Mutating a helical minibinder against a YchJ-like domain

The starting design is an 84-residue helical minibinder that lays its third helix across the strands and a neighboring helix of the target, a YchJ-like middle NTF2-like domain-containing protein from Gammaproteobacteria. Every structure and outcome here is a computer prediction, and nothing has been measured.

Target: MLCPCGSSLSFNACCQLYITQQVLAKTPELLMRSRFSAYATKNGQYIFETYGTAQRLKQSINEIQSWADECSWIALTIHHSDETTVEFSAYYIVDNTLCELREKSNFTMEQNQWRYIDGQIIVHNEIRKVNRNDLCPCNNYPTAWSVKKGKKFKHCCAK

Starting binder: QLREQALLVELLYEALLRRAKGEMREELREAFRKFRERFREFQEEVEKDPDNSERFRSAERDFQFFMFRVFRFFRRALERLREQ

Predicted structure:
């Protein structure tokens, strides 16, 4: 399985190392990639635990898990990153509708580990409805991790 | 801006509730109750420390994300009613 984060590495050689805590993410970008991969692999616990301490108190792990489960996670595009921020677009499908979340996210170091704090949502839109017999939207993204090009949505990302 | 969006949610909810029956009606009520709770929480967060831009930014981001999900849910309910 390719890593959902769009690195073109296998999952077990990429974000799985962060999600299983074998390696700590050394940058905000790596943390963001691991969080997207956790959404795509339905690991709500990792998403919850990588919030900053104060922000975690306001989060519900059950709601995070439910949202991850509800969506098919298609692709992640990193537009820009620096020492404490990442601007990205996450593409996902919910209720047969392709959506984009573009956010400039803020990160901080807590106890020698990067944590997601908050961000400014730039775009959060429904792009288009996806019919079951349409070519799967993953074919439109170079960073999509679904590898079976040419498949219909119902046989690819529709679950 | 968020206050205007919250008013639109309330108006959409009321319109949907006039037509919805059975399970859909209960789903709409539950979703609206959660919306009102989250909106109240957002207002309280902003009022606790109005000079804390980090607190405001975090609360605003979370509420914006929640609003997207609420609007999507209500728009889908409207589509289902139109198909009936």
């Amino acid at each position: 399985m390719l890593c959902p984060c769009g690195s073109s590495l296998s999952f077990n050689a990429c974000c799985q190392l962060y999600i299983t805590q074998q390696v700590l993410a050394k940058t905000p970008e790596l943390l963001m990639r691991s969080r997207f991969s956790a959404y795509a692999t339905k690991n709500g616990q990792y998403i919850f635990e990588t919030y900053g301490t104060a922000q975690r108190l306001k989060q519900s792990i059950n709601e995070i898990q439910s949202w991850a489960d509800e969506c098919s996670w298609i692709a992640l595009t990193i537009h820009h990153s620096d020492e404490t921020t990442v601007e990205f677009s996450a593409y996902y499908i919910v209720d047969n509708t392709l959506c984009e979340l573009r956010e400039k996210s803020n990160f901080t170091m807590e106890q020698n580990q990067w944590r997601y704090i908050d961000g400014q949502i730039i775009v959060h839109n429904e792009i288009r409805k996806v019919n079951r017999n349409d070519l799967c939207p993953c074919n439109n993204y170079p960073t999509a991790w679904s590898v079976k090009k040419g498949k219909k949505f119902k046989h690819c990302c529709a679950k | 801006q968020l206050r205007e969006q919250a008013l639109l949610v309330e108006l959409l909810y009321e319109a949907l509730l006039r037509r919805a029956k059975g399970e859909m009606r209960e789903e709409l009520r539950e979703a609206f109750r959660k919306f009102r709770e989250r909106f109240r929480e957002f207002q309280e967060e902003v009022e606790k420390d109005p000079d804390n831009s980090e607190r405001f930014r975090s609360a605003e981001r979370d509420f914006q994300f929640f609003m997207f999900r609420v609007f999507r849910f209500f728009r889908r309910a409207l589509e289902r009613l139109r198909e009936q």

In the middle of that third helix, the binder's F65, F68 and R69 rest against a patch that includes the target's W67, C99 and H124. On one side, binder R57 and R61 form salt bridges with target D118 and E103. On the other, binder R72, R75 and R76 pair with target E70, D95 and E126. From the second helix, binder R38 and E45 reach target E63 and K58.

What does R38K+R72L do to the starting design?

Result: It ranks better and becomes the best design so far. K38 keeps the salt bridge with target E63. L72 gives up arginine's bridges to target E70 and D95 and its contact with V94, settling against T97, while binder R76 trades its bridge to D95 for a hydrogen bond to T97. A compact nonpolar side chain may suit this spot, although the two mutations share the credit.

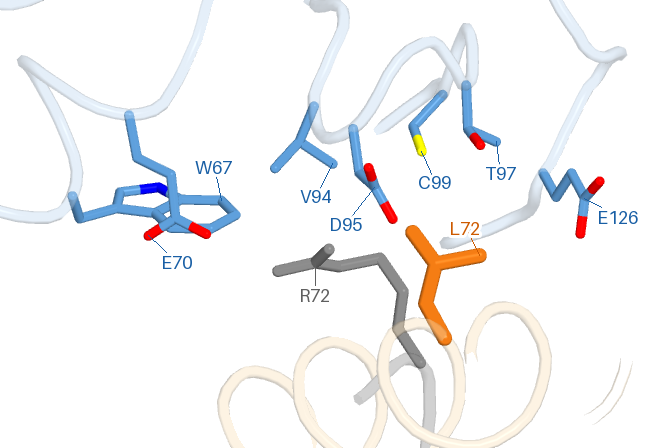
R72L near target E70, V94, D95 and T97, with the old side chain in gray, the new one in orange and target residues in blue. Each close-up shows one of several predicted models, with close polar atoms joined by dashes; the description keeps to bonds found in a majority of the models.

How does the best design so far respond to F68M+R69I?

Result: The design ranks far worse and is set aside. F68 lay against target C99, H124 and N125, and R69 against target W67. The variant cannot be placed reliably, so its contacts are unknown. Replacing a flat ring and a long side chain together may remove too much central support.

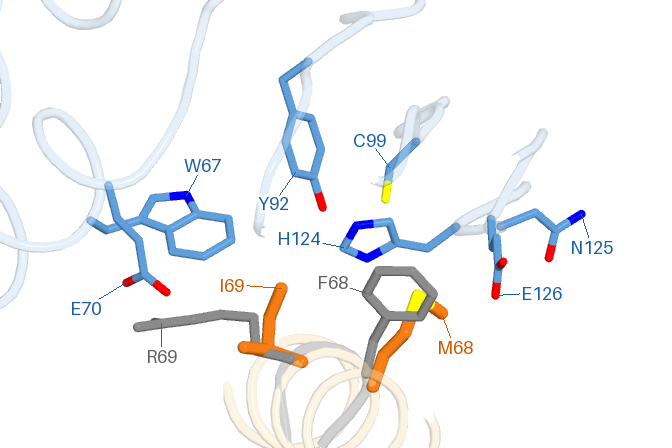
F68M+R69I laid onto the earlier pose, near target W67, C99, H124 and N125.

What about D62N+R69N+E79D?

Result: This also ranks far worse and is dropped, again without a dependable placement. D62 only grazed target Q59, R69 covered target W67, and E79 paired with target K129. Shortening the last two could cost both interactions, but the cause cannot be isolated.

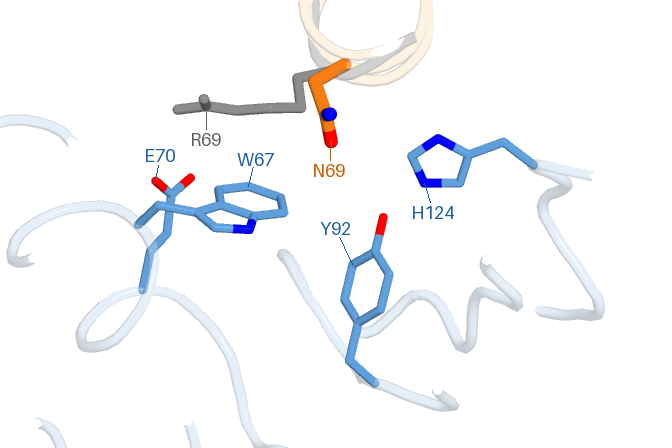
R69N laid onto the earlier pose, near target W67, E70, Y92 and H124.

Where does R36Q+S58G+R76N land?

Result: It ranks better, and all three mutations are carried forward. Binder position 36 has no lasting target contact, and binder position 58 only skims the surface before and after. R76 hydrogen-bonded to target T97 but sat near the like charge of K129. Neutral N76 hydrogen-bonds to target D95, T97 and K129, a plausible source of the gain, since an amide both donates and accepts hydrogen bonds. Binder R57 and R61 also gain close contact with target G119 and E103, respectively.

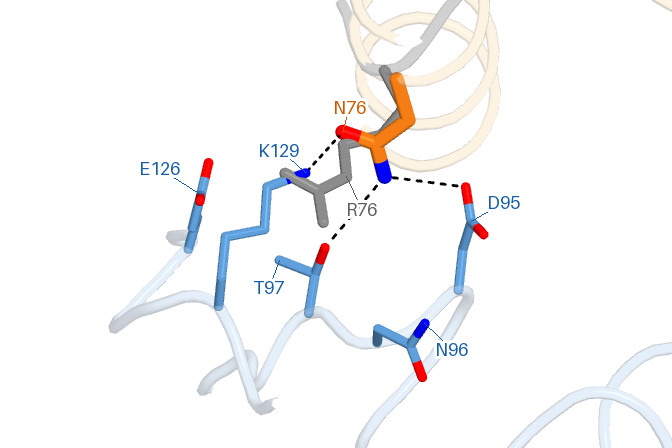
R76N beside target D95, T97 and K129.

What follows from adding F66L+F73K+R75K?

Result: The ranking is better again, making this the best design so far. Binder positions 66 and 73 make no consistent target contact. K75 keeps arginine's salt bridge with target E126 but no longer sits close to the positive K129, which may ease repulsion. The gain comes despite binder K38 losing its bridge to target E63.

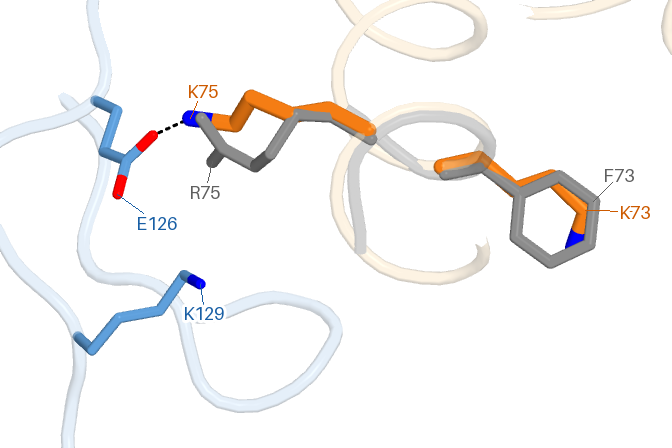
R75K and F73K, with target E126 and K129.

How does R29E+D49H+D51G compare?

Result: It ranks about the same and is not kept. These residues, in the binder's second helix and the following loop, have no regular target contact in either form, which fits the lack of effect.

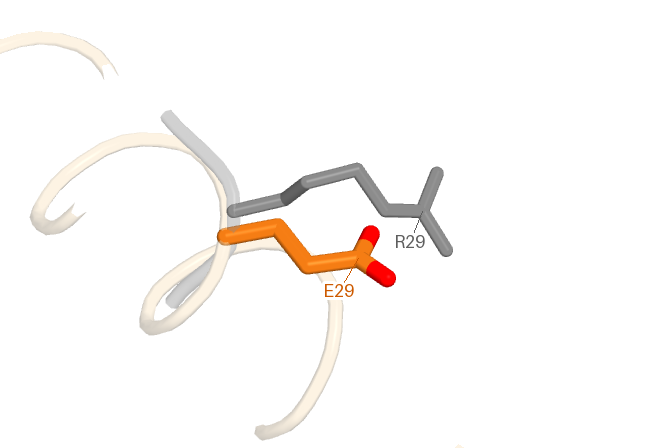
R29E, with no target residue near enough to draw.

What happens with E45Q+F68Y+R80Y?

Result: The design ranks far worse and is discarded. Binder position 45 just brushes target K58 either way. Y68 keeps phenylalanine's contacts and adds a hydrogen bond to the backbone of target E126, while Y80 loses the salt bridge R80 made with target D95. That loss may contribute, though the contacts hardly explain so large a drop. An added hydrogen bond is no guarantee of a better design.

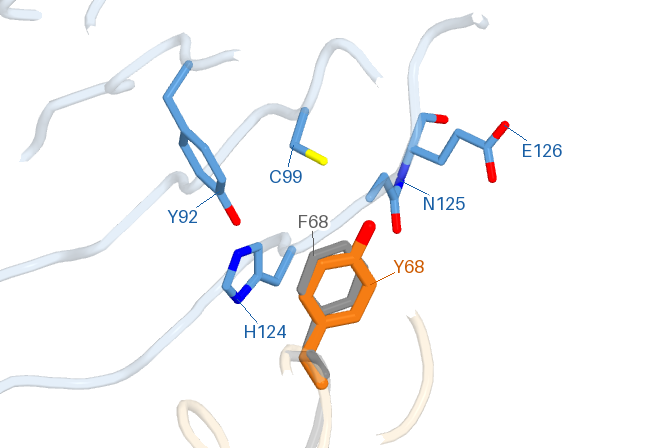
F68Y among target C99, H124, N125 and E126.

And R57K+R69E+L72F?

Result: Far worse is how this one ranks, and it is dropped with no trustworthy placement. R57 paired with target D118, R69 lay on target W67, and L72 met target T97. Glutamate at 69 would put negative charge near target E70, and phenylalanine might crowd the leucine site, but both ideas are inferences.

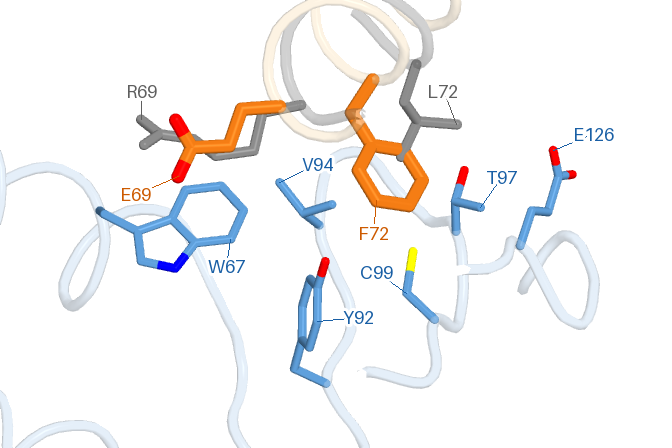
L72F and R69E laid onto the earlier pose, near target W67, V94 and T97.

What is the effect of K34R+R61K+R80D?

Result: It ranks worse and is not adopted. R34 turns a glancing contact with target E63 into a salt bridge. K61 retains arginine's contacts with target E103, Y116, G119 and I121. The evident loss is at binder position 80, where aspartate cannot pair with the equally negative target D95, though a subtler cost from lysine remains possible.

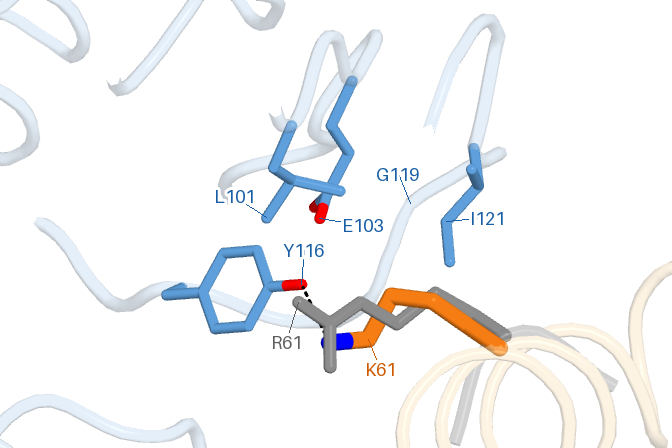
R61K beside target E103, Y116, G119 and I121.

How does M24L+Q43R fare?

Result: The ranking is essentially unchanged, and the best design so far stays. Both positions lie in the binder's second helix and engage the target neither before nor after.

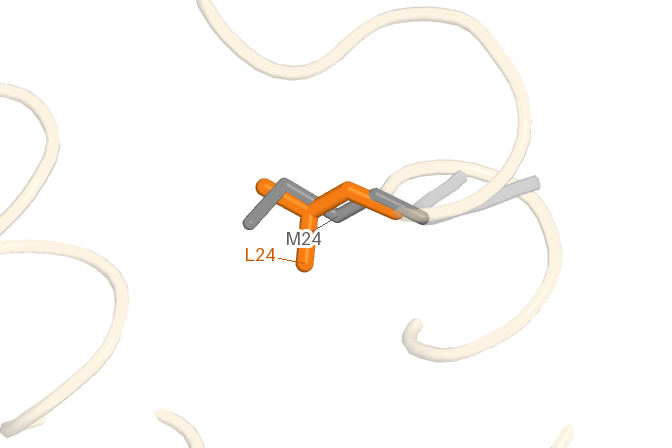
M24L, with no target residue close enough to show.

What comes of K34L+F68L+R80Q?

Result: This design ranks worse and is left behind. L34, like the lysine, only grazes target E63. L68 still meets target H124 and N125 but misses C99, and Q80 loses the bridge to target D95. Binder L72 gains contact with target E126, but binder N76 loses its hydrogen bonds to D95 and T97. This end of the helix seems less well anchored.

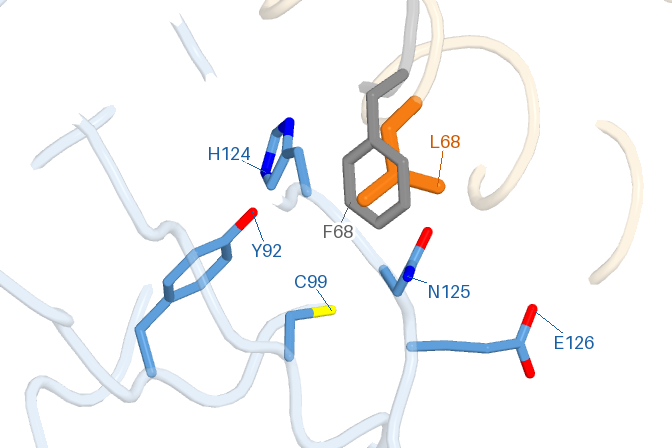
F68L near target C99, H124 and N125.

Where does R61W+Q64D+L72G fall?

Result: It ranks far worse, has no reliable placement and is not kept. Tryptophan cannot reproduce R61's salt bridge with target E103, and glycine removes the side chain that met target T97 while tending to loosen a helix. Q64 had only a light touch on target I121. Any of the three could contribute.

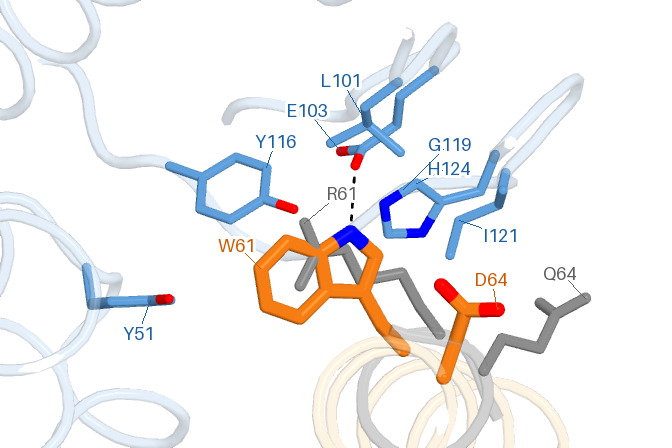
R61W and Q64D near target E103, Y116, I121 and H124.

What does G58Y+L72H+E79K bring?

Result: The outcome is a worse ranking, so none is retained. Binder Y58 reaches well beyond glycine, contacting target Q55, K58 and D118 and hydrogen-bonding to Q59 and the Q55 backbone. H72 keeps target T97 and adds V94 and a hydrogen bond to E126. However, K79 loses the bridge to target K129, and binder N76 and R80 lose their polar links to D95, with N76 also losing T97. Those losses apparently outweigh the additions.

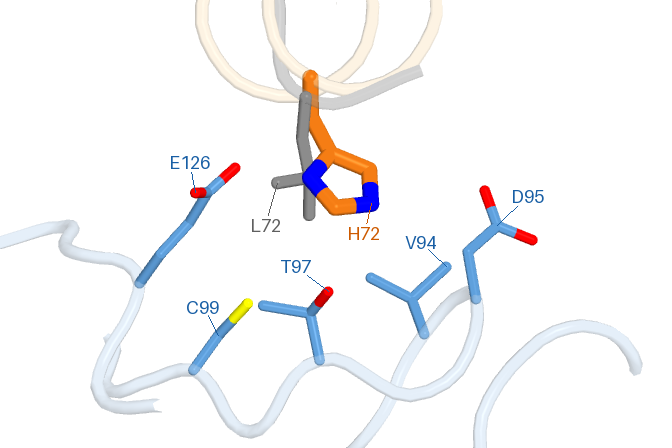
L72H beside target V94, T97 and E126.

How about F65E+L72N+K75L?

Result: It ranks worse and is set aside. F65 fitted against target W67, L101 and H124, a largely nonpolar surface poorly suited to a charge, and E65 makes only faint contacts. N72 merely skims target T97 and its neighbors, and L75 loses the bridge to target E126. Binder N76 and E79 shed polar contacts too, so the damage looks widespread.

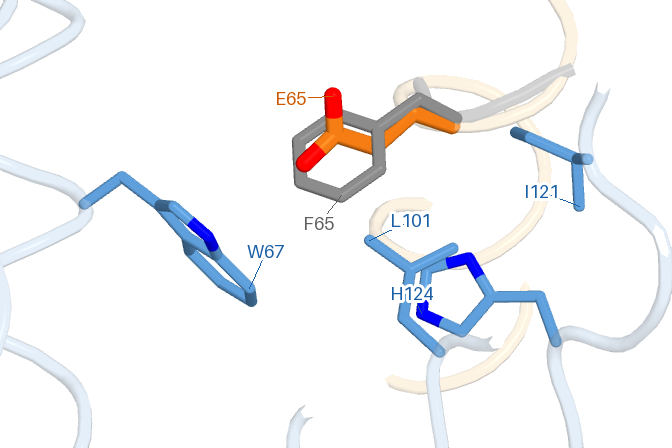
F65E near target W67, L101, I121 and H124.

What changes with R57H+F68D+R69I?

Result: The design ranks worse and goes no further. H57 stays against target D118 and G119 without the salt bridge. D68 hydrogen-bonds to target H124 but loses C99 and N125, and binder R61 loses its hydrogen bond to target Y116. I69 contacts target W67, Y92 and H124, so isoleucine can fit here, and probably does not alone explain the lost placement with F68M+R69I.

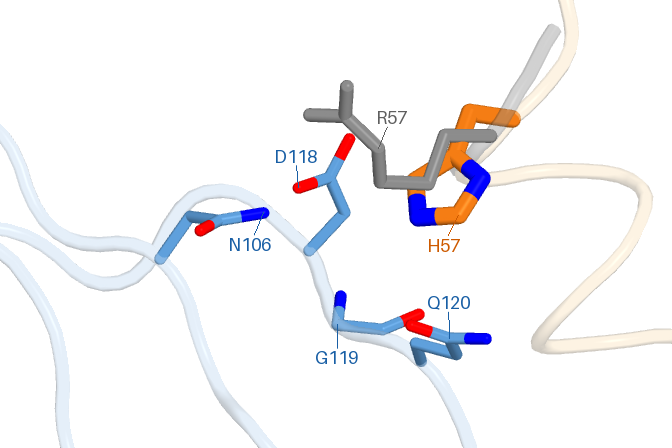
R57H beside target D118 and G119.

What does Q43R+L78D do?

Result: It ranks about level with the best design so far and is not carried forward. Neither binder position has a persistent target contact before or after, and Q43R has again been part of a neutral change.

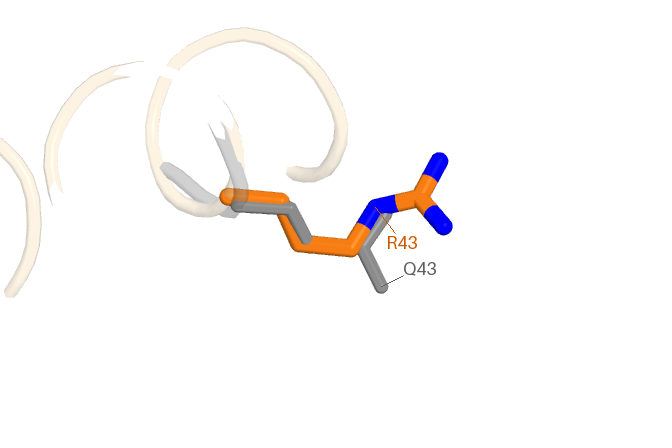
Q43R, with no target residue within drawing range.

And what of N52D+F56D?

Result: It ranks worse and is dropped. Neither binder residue engages the target in either form, yet binder R61 loses some close contact with target E103. Replacing a large nonpolar residue with a charge may unsettle the start of the third helix, but the contacts alone do not explain the result.

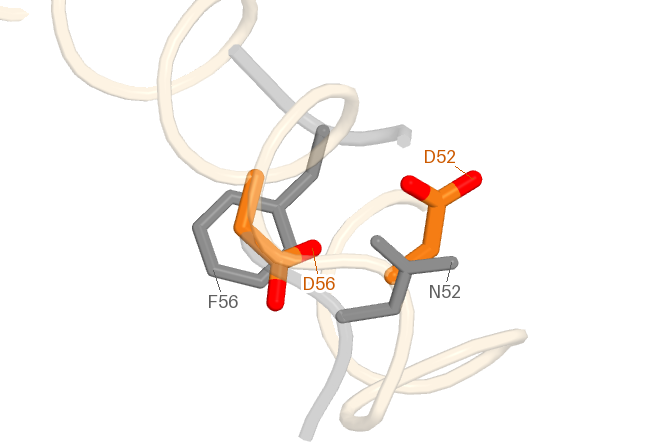
N52D+F56D with the old binder laid onto the new pose and no target residue near enough to draw.

The best design overall is the one reached with F66L+F73K+R75K, which also carries R38K+R72L and R36Q+S58G+R76N. It ranks far better than the start, and its interface is predicted with confidence.

Final binder: QLREQALLVELLYEALLRRAKGEMREELREAFRKFQEKFREFQEEVEKDPDNSERFRGAERDFQFLMFRVFLKFKNALERLREQ

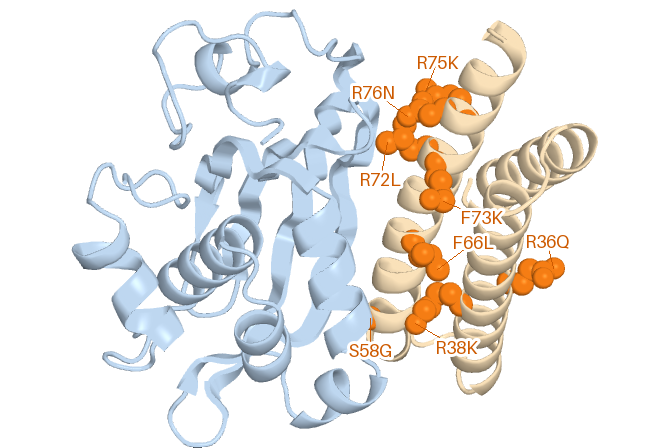
The whole final complex, with the target pale blue, the binder pale orange and side chains that differ from the start as orange spheres.

For this target, the predictions favor a helix with a nonpolar center and matched polar ends, though mutations always came in groups, so individual preferences are inferred. In the center, they favor phenylalanine at binder positions 65 and 68 against target W67, L101, C99 and H124, R69 lying over target W67, and leucine at 72 against target T97. At one end, binder R57 and R61 supply positive charge for target D118 and E103, and binder D62 hydrogen-bonds to target Q59. At the other, the favored set is binder K75 for target E126, a neutral N76 among target D95, T97 and K129, binder E79 for target K129, and binder R80 for target D95.

The predictions argue against replacing the central phenylalanines, putting short polar or acidic residues at binder position 69, giving up these salt bridges for new contacts elsewhere, or adding acidic residues around the start of the third helix.